# Editing a minibinder against a ferredoxin subunit

An aspartate in a helical stretch, flanked by nonpolar side chains and further acidic groups, marked the site on the target, the ferredoxin subunit of a non-heme iron oxygenase from Pseudomonadota. A 90-residue minibinder faced it with helix 3, helix 4 and a loop. All structures and outcomes here came from model predictions, not experiments.

Target sequence: MCGNAGWHRAATLDQVTEDEPLALQVGERRIALFRVGEEIFATDDVCTHAFALLSDGLQEGCVIECPLHNARFEVRTGRALSSPAERDLDTFPVRVAGEAIEILLPA

Starting binder, the first working design: SEEKIKEEIKRIIKEIKNEGLITALRLENGKIIMSEERAKEEFSPWVRMEIERIGKGKTLDELTLEELEDLLSLLSYRKRRKELKLRKAQ

## Step 1: p.Tyr77Phe/p.Leu84Met

The helix 4 pair p.Tyr77Phe/p.Leu84Met left predicted binding about the same and was not kept. Phenylalanine stayed against target Leu58 and Pro67 but lacked the hydroxyl that had hydrogen-bonded to target Glu65, Asn70 and the Cys66 backbone. Methionine rested on target Leu58, which leucine had only grazed.

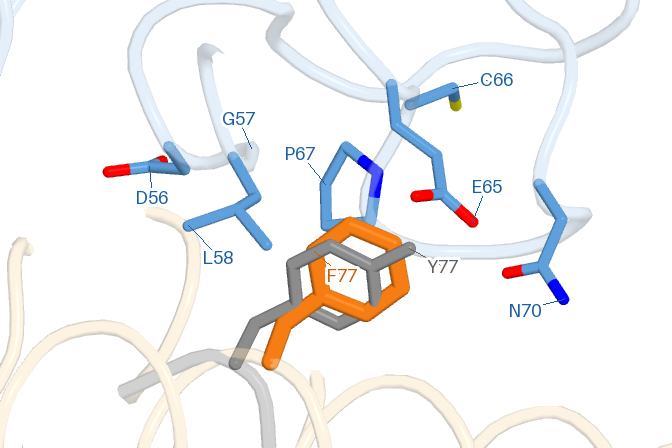
Binder p.Tyr77Phe, old side chain gray and new orange, with target residues including Glu65, Pro67 and Asn70 in blue. Throughout, dashed lines are the polar contacts of just the one model drawn; the discussion ignores those that don't recur across predictions.

## Step 2: p.Arg78Met

With p.Arg78Met, predicted stability hardly moved, and the working design stood. Both side chains merely brushed target Asp56 from helix 4, so the charge apparently contributed little.

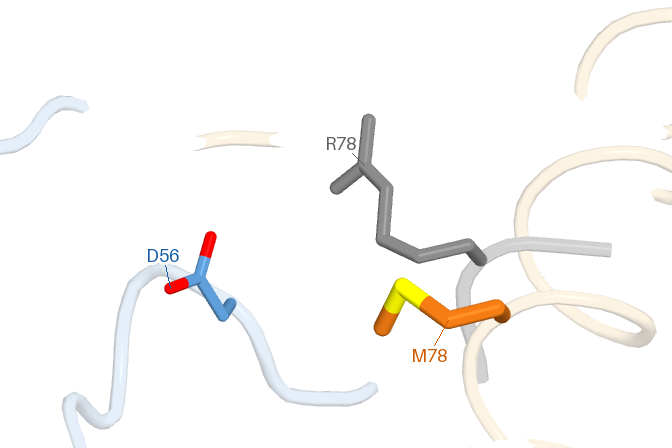
Binder p.Arg78Met beside target Asp56.

## Step 3: p.Trp46Tyr

The edit p.Trp46Tyr gave a poorer predicted binder and was dropped. From helix 3, tryptophan had covered target Phe51, Ala52, Leu53, Asp56 and Pro67. The variant could not be placed reliably, but a smaller ring plausibly spanned this largely nonpolar patch less well.

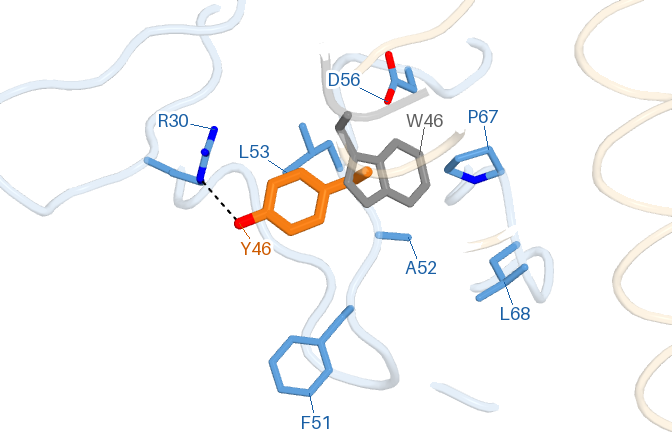
Binder p.Trp46Tyr with target Phe51, Leu53 and Pro67.

## Step 4: p.Ser73Leu

In helix 4, p.Ser73Leu was predicted to destabilize the complex, so serine stayed. It had lain against target Leu68 and hydrogen-bonded to the backbone of target Pro67. Leucine's bulk and lack of a hydroxyl may have spoiled that close approach, although the variant's position was uncertain.

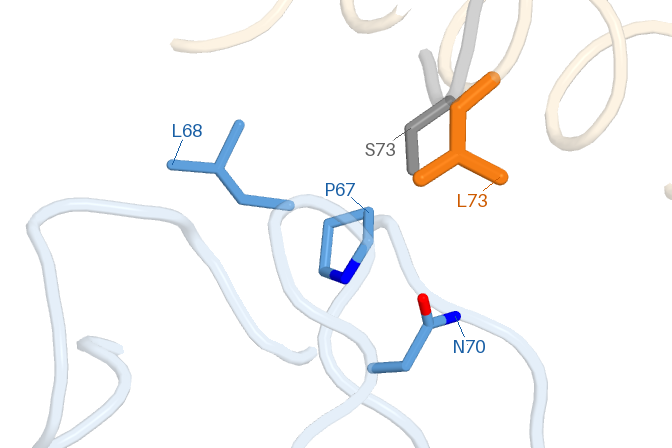
Binder p.Ser73Leu near target Pro67, Leu68 and Asn70.

## Step 5: p.Tyr77Phe

Alone, p.Tyr77Phe yielded a comparable predicted binder and was set aside. The ring again gave up its hydrogen bonds while staying against target Leu58 and Pro67, and binder Arg80 gained a salt bridge to target Glu65. The hydroxyl therefore seemed dispensable.

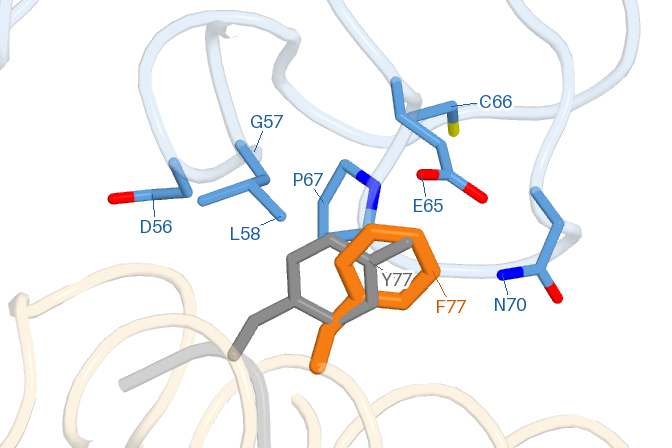
Binder p.Tyr77Phe among target Leu58, Glu65 and Pro67.

## Step 6: p.Arg81Lys

The helix 4 edit p.Arg81Lys made little difference to predicted binding and was not adopted. Arginine had hydrogen-bonded to the target backbone at Ser55, Asp56 and Gly57. Lysine, also a positively charged donor, preserved the bonds to Ser55 and Gly57, which perhaps sufficed.

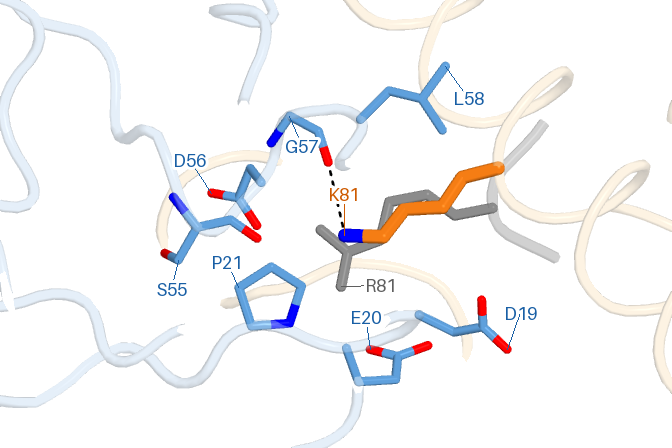
Binder p.Arg81Lys facing target Ser55, Asp56 and Gly57.

## Step 7: p.Asp70Phe/p.Arg81Lys

Combining p.Asp70Phe/p.Arg81Lys produced a poorer predicted binder, which was discarded. Binder Asp70, in helix 4, had touched target Leu68; no dependable arrangement emerged for the variant. Because the lysine alone had been tolerated, the bulky phenylalanine was the likelier cause, despite its nonpolar neighbor.

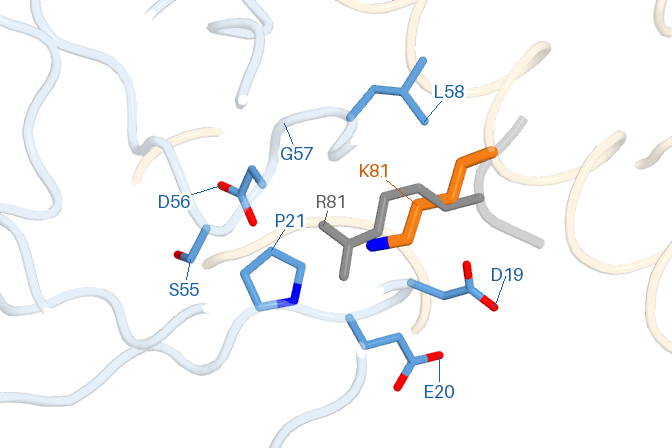
Binder p.Arg81Lys with target Glu20, Ser55 and Gly57.

## Step 8: p.Leu84Arg

The edit p.Leu84Arg was predicted to stabilize the complex and entered the working design. Leucine, late in helix 4, had scarcely reached target Leu58. Arginine lay against it, formed salt bridges with target Asp19 and Glu60, and hydrogen-bonded to the backbone of target Gln59. Methionine had also reached Leu58 in step 1 without evident benefit, suggesting that the polar contacts mattered.

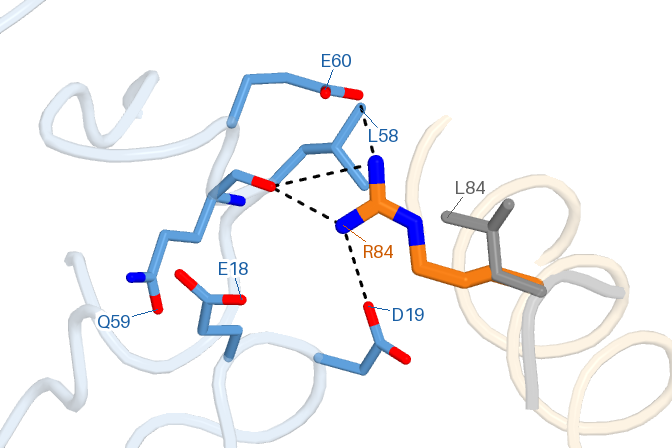
Binder p.Leu84Arg among target Asp19, Leu58, Gln59 and Glu60.

## Step 9: p.Ser44Tyr/p.Asp70Gln

The pair p.Ser44Tyr/p.Asp70Gln made a far poorer predicted binder and was rejected. Binder Ser44 had hydrogen-bonded from its loop to target Asp56, while binder Asp70 met target Leu68. Tyrosine may have been too large for the loop contact, but without a trustworthy model or separate edits, neither change could be blamed.

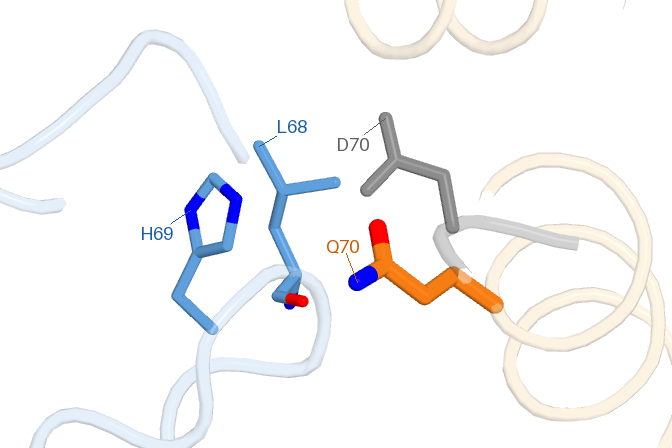
Binder p.Asp70Gln beside target Leu68 and His69.

## Step 10: p.Tyr77His

With p.Tyr77His, the design became a better predicted binder, and the edit was carried forward. Histidine retained hydrogen bonds to target Glu65 and Asn70 and contact with target Gly57 and Pro67, though it left Leu58. Binder Asp70 gained a hydrogen bond to target His69, so the smaller ring may have let helix 4 settle more favorably.

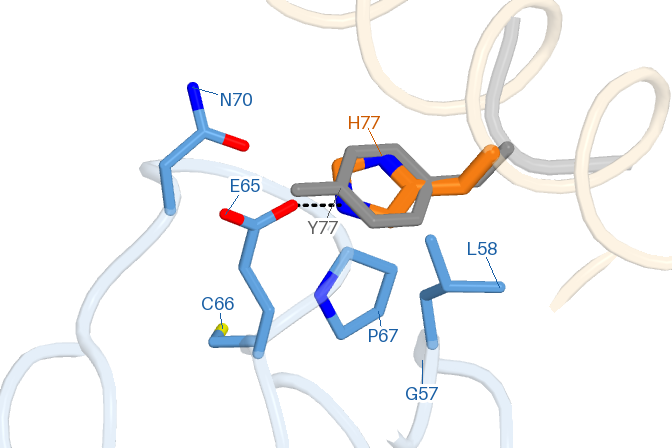
Binder p.Tyr77His with target Glu65, Pro67 and Asn70.

## Step 11: p.Arg78Gln

The edit p.Arg78Gln was roughly neutral for predicted stability and was not retained. Arginine by now formed a salt bridge with target Asp56. Glutamine hydrogen-bonded to that residue's backbone instead, apparently an even exchange.

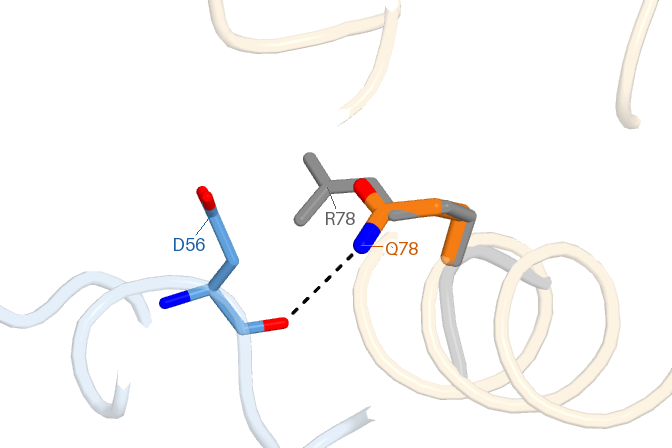
Binder p.Arg78Gln next to target Asp56.

## Step 12: p.Ser44Glu/p.Arg81Asn

Together, p.Ser44Glu/p.Arg81Asn were predicted to destabilize the complex severely and went no further. Glutamate put a negative charge where serine had bonded to target Asp56. Asparagine was uncharged and probably too short to replace arginine's salt bridge to target Glu20 and its bonds to the target backbone. Either could have hurt, and the variant had no reliable placement.

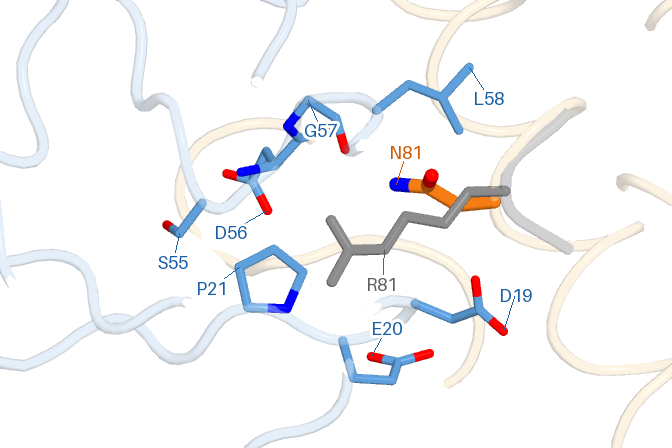
Binder p.Arg81Asn, overlaid on the earlier design's pose, near target Glu20, Ser55 and Gly57.

## Step 13: p.Trp46Phe

The p.Trp46Phe variant was a poorer predicted binder, so tryptophan remained. Phenylalanine still covered target Phe51, Ala52 and Leu53 but lost target Asp56, Pro67 and Leu68. As with tyrosine, a single ring seemed too small to bridge both sides of the patch.

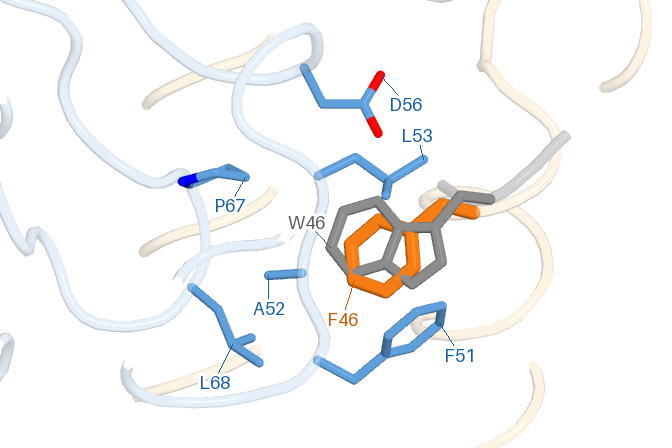
Binder p.Trp46Phe with target Phe51, Leu53, Pro67 and Leu68.

## Step 14: p.Trp46Val/p.Leu74Met

For p.Trp46Val/p.Leu74Met, strong destabilization was predicted, and neither edit was kept. Valine removed the broad aromatic surface, while methionine replaced a helix 4 leucine that had rested on target Leu68. The result fitted the earlier tryptophan replacements, but the new contacts were uncertain and methionine's share was unknown.

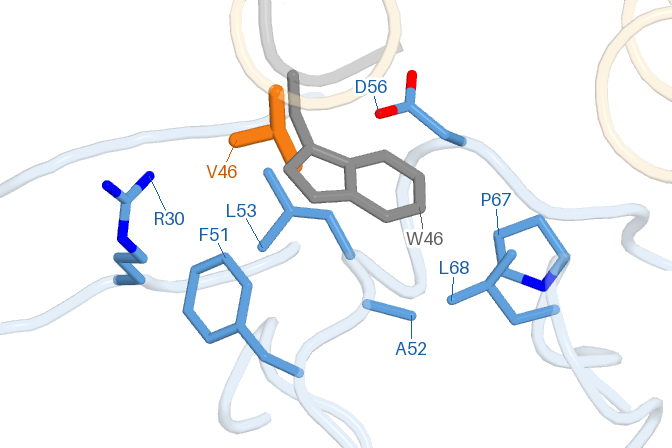
Binder p.Trp46Val, overlaid on the earlier design's pose, near target Phe51, Leu53 and Pro67.

## Step 15: p.Lys85His

After p.Lys85His, predicted binding was much as before, and the working design was unchanged. Lysine, near the end of helix 4, had paired with target Glu20, whereas histidine found no lasting partner. That salt bridge appeared to add little.

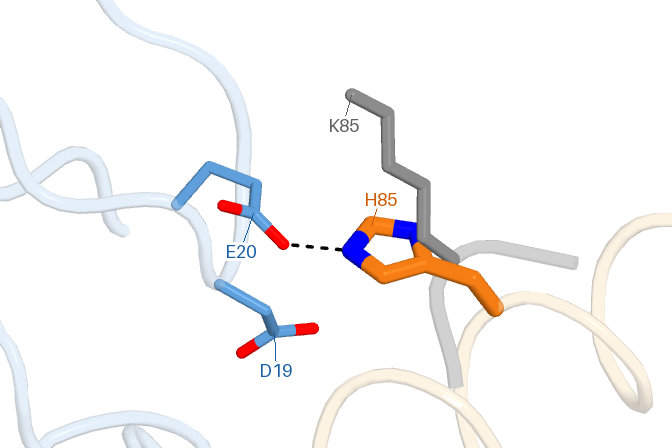
Binder p.Lys85His beside target Asp19 and Glu20.

## Step 16: p.His77Ser

The edit p.His77Ser was predicted to destabilize the complex and was abandoned. Serine touched only target Pro67, losing histidine's hydrogen bonds and its contact with target Gly57. Binder Ser73 also lost its backbone bond to target Pro67, and binder Arg84 its salt bridge to target Glu60. Serine was probably too small to fill the space.

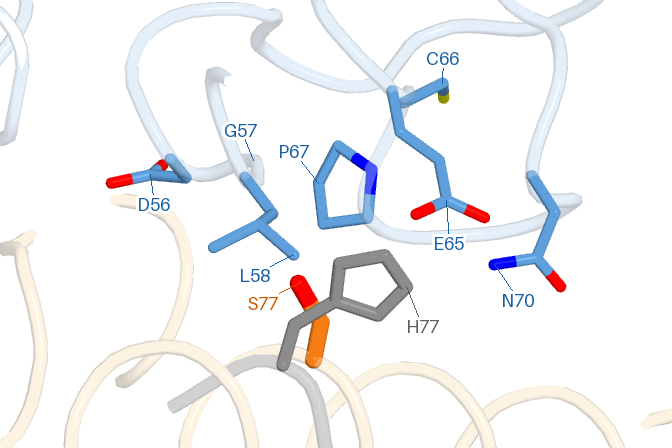
Binder p.His77Ser among target Gly57, Glu65, Pro67 and Asn70.

## Step 17: p.His77Met/p.Arg78Gln

The pair p.His77Met/p.Arg78Gln gave a better predicted binder and became the working design. Methionine lacked histidine's hydrogen bonds but nestled against target Gly57, Leu58, Glu65 and Pro67. Glutamine gave up the salt bridge and only skimmed target Asp56. Since it had been neutral alone in step 11, methionine's flexible, nonpolar fit was the likelier source of the gain.

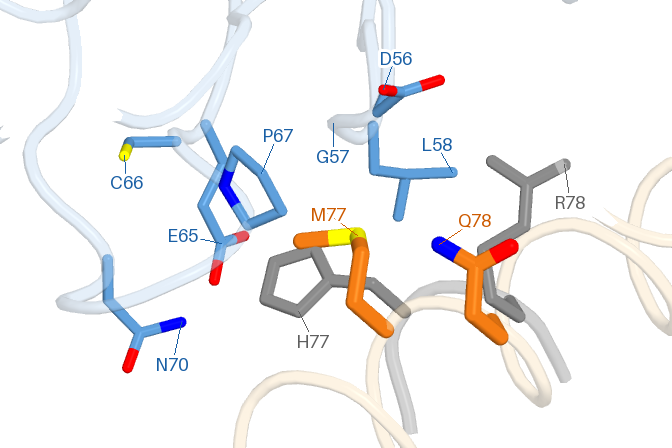
Binder p.His77Met/p.Arg78Gln with target Asp56, Leu58, Glu65 and Pro67.

## The design carrying p.Tyr77Met/p.Arg78Gln/p.Leu84Arg

This was the best design overall, a far better predicted binder than the start, with a confidently modelled interface.

Final sequence: SEEKIKEEIKRIIKEIKNEGLITALRLENGKIIMSEERAKEEFSPWVRMEIERIGKGKTLDELTLEELEDLLSLLSMQKRRKERKLRKAQ

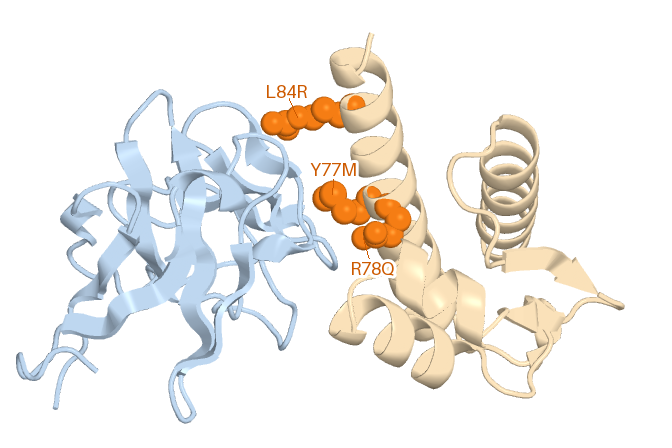
The final complex, target pale blue and binder pale orange, with side chains that differ from the start as orange spheres.

## What the predictions favored

The predictions favored tryptophan at binder position 46, spanning the patch from target Phe51 to Pro67, and arginine at binder position 84, reaching target Asp19 and Glu60. At binder position 77, fit seemed to count for more than hydrogen bonding: methionine, alongside Gln78, did best, followed by histidine.

Around these, the favored binder kept small polar residues at Ser44, Asp70 and Ser73, leucine at 74, and a long, positive donor at 81, although positions 44, 70 and 74 were edited only in pairs. Binder positions 78 and 85 tolerated losing their charge. The changes to avoid, by these predictions, were shrinking Trp46, cutting position 77 down to serine and putting bulk at 73 or probably 70; more tentatively, so was placing an acid opposite target Asp56.